Q: What is the target?

A: It is a DUF3558 domain-containing protein from Gandjariella thermophila, possibly just one domain of it. Every contact and outcome here reflects a computed structure rather than a laboratory measurement.

Q: These are the starting sequences.

Target: MLVGCAARQLAGPAHIPTFETSPPPPRPTVTDRELPRDCLNVATGPEVDQIVGHPLAGSTGFVLGVPDPRISRTARIDCYYGVPEGQPFEKAAVSIAMATYADEPTAAQRMRSTVDDARQRGVATSEVQVGPDRGVLLADNPNRTLVDQHGKTTVLVSAAPGALPEDRAGEILAALAVRALTPHTDTTTG

Minibinder, 87 residues: NKYLYVNIEYNPKKGTLAVRGPGNVMKYMDIFLELLEKAASMSEEEVKKAMEEAAKEVLEEMKRRADDDDDDDVVLSFSVTIDDDDY

Where do they meet?

A: The binder's second strand pairs with the target's backbone at F62, L64 and V66, while its first helix covers target F62, L64 and the region around C39. This design is the first reference.

Q: Binder L33 touches target R37 and L64, and binder L36 touches target L64, G65 and V66. Is L33->Y/L36->F better or worse?

A: Worse, as predicted. Both rings keep the same partners, but other contacts fade, including binder K14's hydrogen bond to target R73. The added bulk may shift the fit.

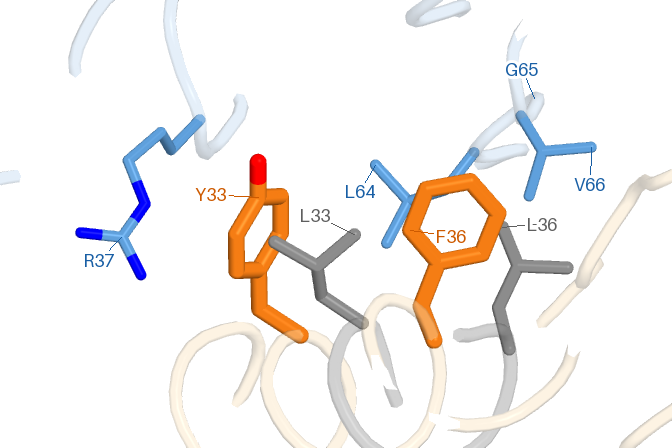
L33->Y/L36->F beside target R37, L64, G65 and V66, with old side chains gray, new ones orange and target residues blue. Dashes in these pictures mark polar contacts in a single prediction; some don't hold up in repeat predictions, and the text doesn't count them.

Q: Binder R20 lies against target F89, and binder F32 against target F62. How does R20->M/F32->V change binding?

A: It sharply erodes predicted binding, and the model finds no reliable placement. Losing the ring beside target F62 could matter, though either edit may be responsible.

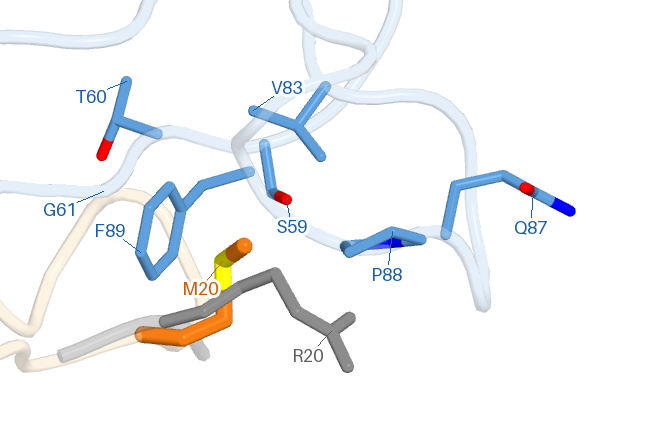
R20->M near target V83, Q87 and F89.

Q: Binder A18 touches target F89, and binder M26 reaches target C39, T60, C79 and Y81. Would A18->W/M26->V help?

A: Probably not; it looks far worse, with no dependable modelled complex. Tryptophan may be too large, or valine too short to replace methionine.

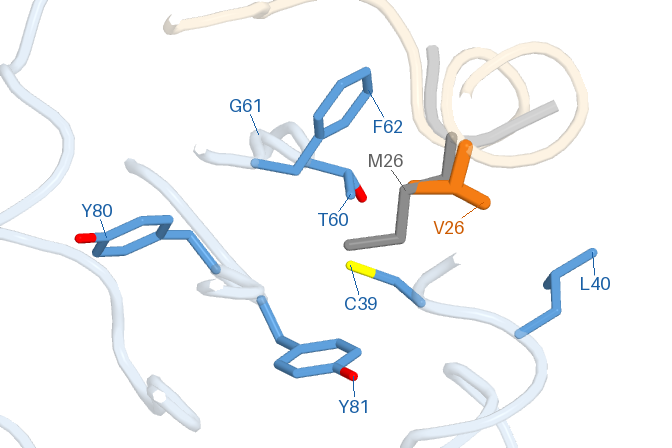
M26->V near target C39, L40, T60 and Y81.

Q: Binder V25 meets target F62, and binder M29 meets target D38, C39, F62, L64 and I77. Where does V25->L/M29->T leave binding?

A: Better in the prediction, so this becomes the reference. L25 stays on target F62, while T29 keeps only target D38, F62 and L64. Leucine may cover the ring more snugly, but the contacts don't explain the gain.

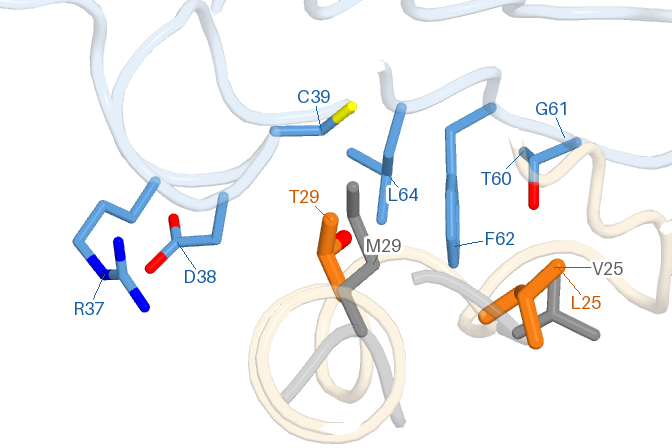
V25->L/M29->T around target D38, F62 and L64.

Q: Binder P22 hydrogen-bonds through the backbone to target T60, and binder L25 rests on target F62. What does P22->L/L25->W do?

A: It greatly weakens predicted binding. Both new residues merely graze the target, and binder G21 loses its backbone pairing with target T60. The end of the strand is probably displaced.

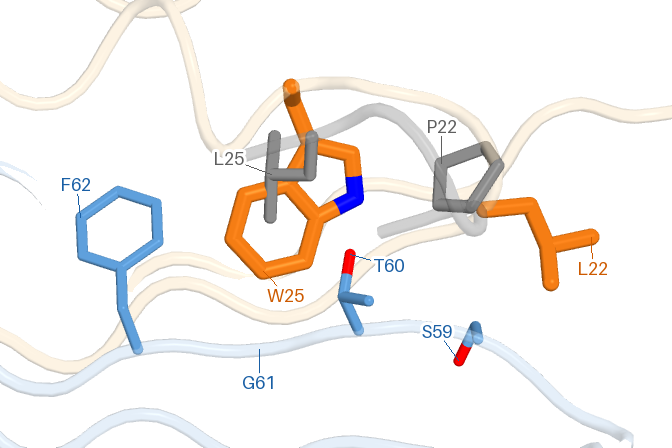
P22->L/L25->W beside target S59, T60 and F62.

Q: Binder F32 contacts target F62, and binder D86 forms a salt bridge with target R70. Would F32->Y/D86->P be an improvement?

A: Probably not; the prediction is much worse. Y32 still meets target F62, but P86 only brushes target I71. The lost charge pair may hurt, as may a hydroxyl in a hydrophobic spot.

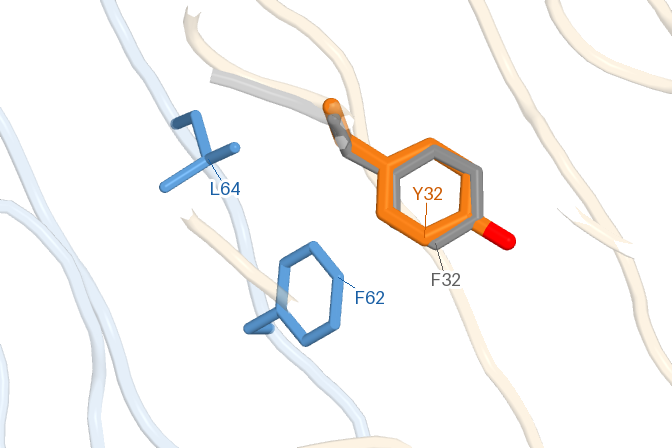
F32->Y beside target F62 and L64.

Q: Binder V19 pairs with and leans on target F62, while binder E37 forms a salt bridge with target R37. Is V19->M/E37->P better or worse?

A: Far worse, with no credible placement predicted. Proline removes the charge and may disrupt the helix, and methionine favors strands less than valine does.

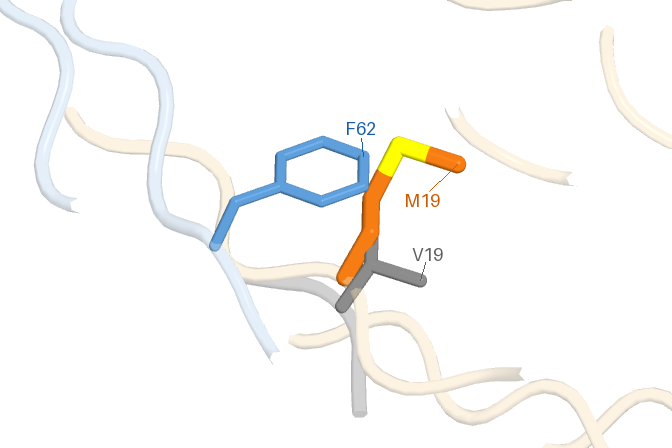
V19->M beside target F62.

Q: Binder T29 touches target D38, F62 and L64, and binder L33 touches target R37 and L64. How does T29->M/L33->A affect binding?

A: It leaves predicted binding about as is, and the reference stays. M29 regains target C39 and I77, while A33 hardly reaches its neighbors. The effects may cancel, or both may be small.

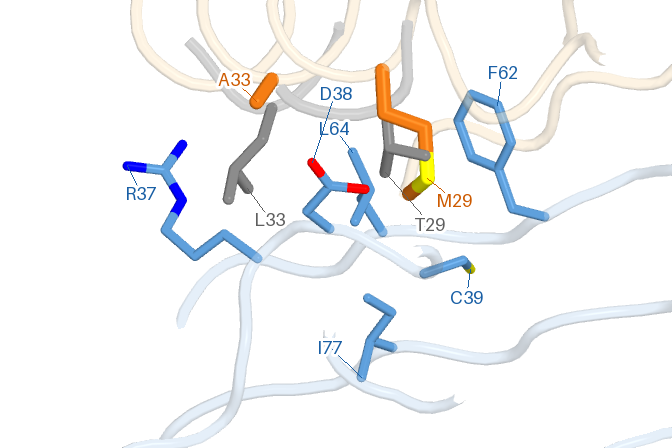
T29->M/L33->A near target R37, C39, F62, L64 and I77.

Q: Binder Y28 has no consistent target partner, and binder F32 sits against target F62. Would Y28->F/F32->W improve things?

A: Probably not; it looks much worse. F28 still has no regular partner and W32 keeps target F62, but binder L25 and T29 lose that ring. Tryptophan may crowd them out.

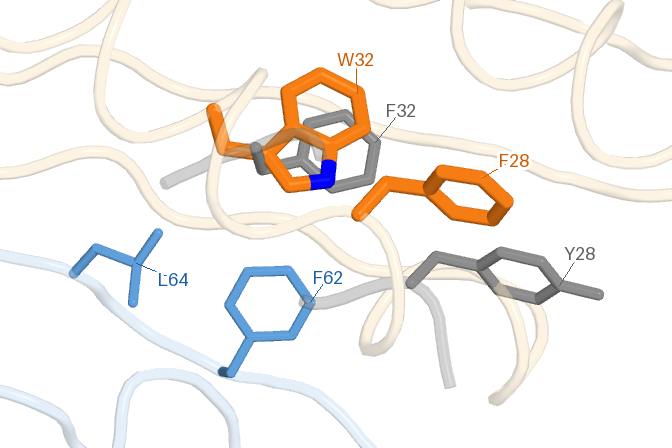
Y28->F/F32->W near target F62 and L64.

Q: Binder V6 makes no lasting target contact. Binder R20 touches target F89 and hydrogen-bonds to target Q87's backbone. Is V6->I/R20->Q better or worse?

A: Better, by prediction, and it becomes the reference. Q20 keeps those contacts and also bonds to target F89's backbone, so its amide seems to suit this loop. I6 stays off the interface but could help the fold.

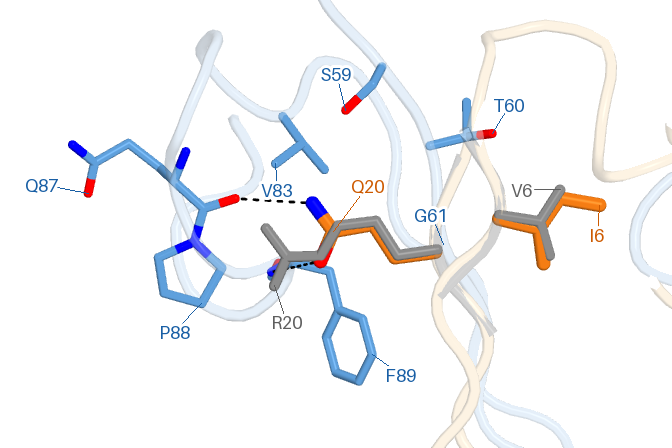
V6->I/R20->Q, with target V83, Q87 and F89.

Q: Binder Q20 has those bonds to target Q87 and F89, and binder L33 still touches target R37 and L64. What does Q20->F/L33->V do?

A: It erodes predicted binding. F20 meets target G61, Y80, V83 and F89 but loses the hydrogen bonds, and V33 lets go of target R37. Extra hydrophobic contact apparently fails to compensate.

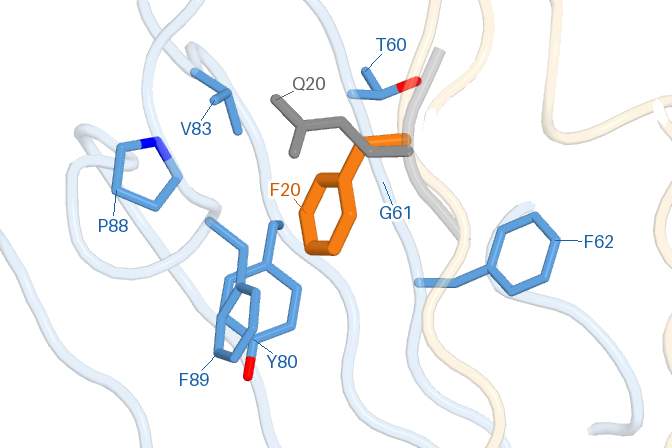
Q20->F among target G61, Y80, V83 and F89.

Q: Binder G23 skims target T60, and binder L25 lies on target F62. Would G23->S/L25->W make a better design?

A: Probably not; it looks worse. S23 settles against target T60, but W25 scarcely meets target F62, and binder E37 loses its salt bridge. Tryptophan again seems a poor fit here.

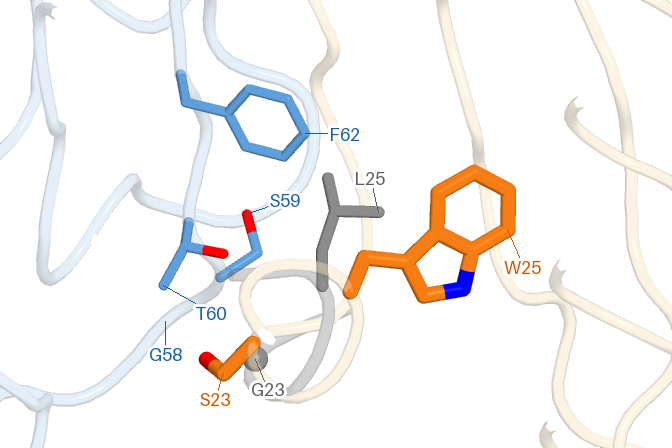
G23->S/L25->W beside target T60 and F62.

Q: Binder Q20 bonds to target Q87 and F89, and binder T29 touches target D38, F62 and L64. Where does Q20->L/T29->F leave binding?

A: Far worse in the model. L20 touches target V83 and F89 without hydrogen bonds. F29 adds target C39, but binder P22 loses target T60 and binder K27 loses target L40, suggesting that the ring nudges the helix aside.

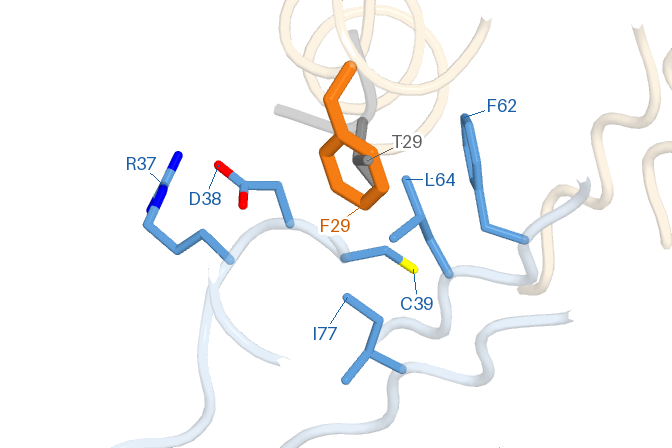
T29->F near target D38, C39, F62 and L64.

Q: Binder L17 pairs with target L64's backbone, and binder T29 has the same partners. How does L17->P/T29->I change binding?

A: It severely erodes predicted binding, leaving the placement uncertain. Proline lacks the backbone NH used in strand pairing, making it the likelier cause.

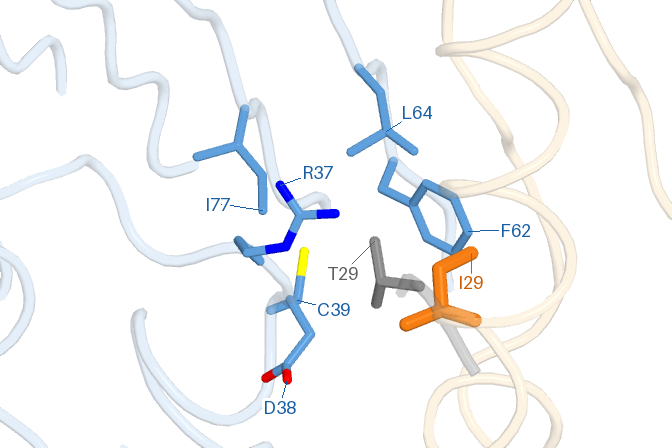
T29->I laid onto the earlier design's pose, near target D38, F62 and L64.

Q: Binder T16 just grazes target V63, L64, G65, R73 and R76, and binder L33 touches target R37 and L64. Would T16->E/L33->W help?

A: Probably, yes; predicted binding improves, making this the reference. E16 forms salt bridges with target R73 and R76. W33 keeps leucine's partners, adds target G65 and hydrogen-bonds to target R37's backbone. Either could account for the gain.

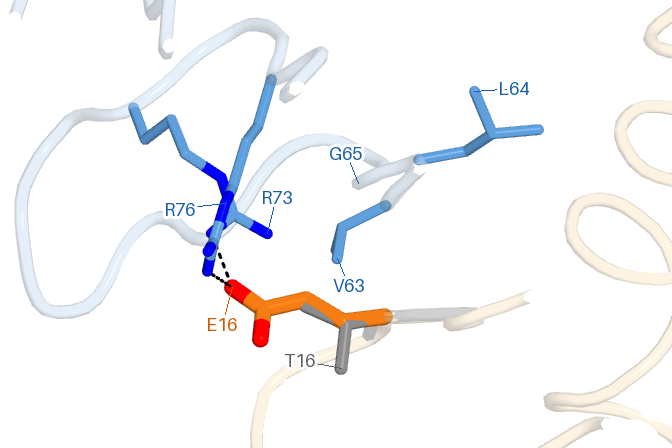
T16->E near target V63, R73 and R76.

Q: Which design is best overall?

A: That last one, which carries V6->I/T16->E/R20->Q/V25->L/M29->T/L33->W. It has a confidently modelled interface and is predicted to bind far better than the start.

Final sequence: NKYLYINIEYNPKKGELAVQGPGNLMKYTDIFWELLEKAASMSEEEVKKAMEEAAKEVLEEMKRRADDDDDDDVVLSFSVTIDDDDY

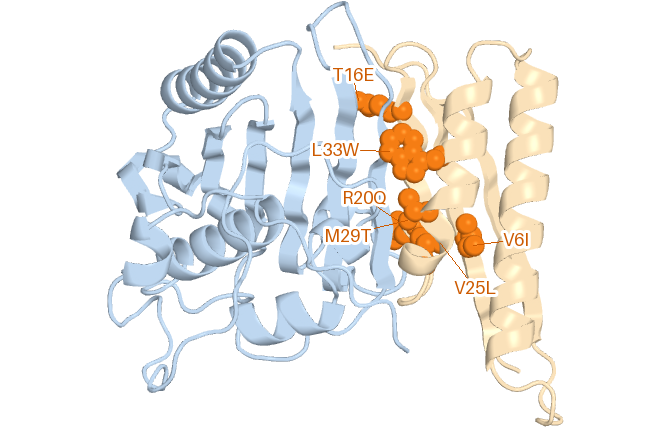
The whole final complex, with the target pale blue, the binder pale orange and side chains that differ from the start as orange spheres.

Q: What does this target want from a binder?

A: Edits came in pairs, so individual preferences are inferred. The predictions favor an unbroken strand, with binder G15, L17, V19 and G21 pairing with target V66, L64, F62 and T60. Along it, they favor an acid at binder position 16 for target R73 and R76, and a hydrogen-bonding side chain such as glutamine at 20 for the backbone around target Q87.

On the helix, they favor binder L25 and F32 around target F62, a long M26 toward target C39 and Y81, and L36 over target L64 to V66. Threonine or methionine appears acceptable at binder position 29, and the best design has tryptophan at 33. Binder E37 and D86 supply acids for target R37 and R70.

The predictions argue against proline in the pairing strand or helix, hydrophobic residues at binder position 20, tryptophan at 25, a ring at 29, and replacing binder F32.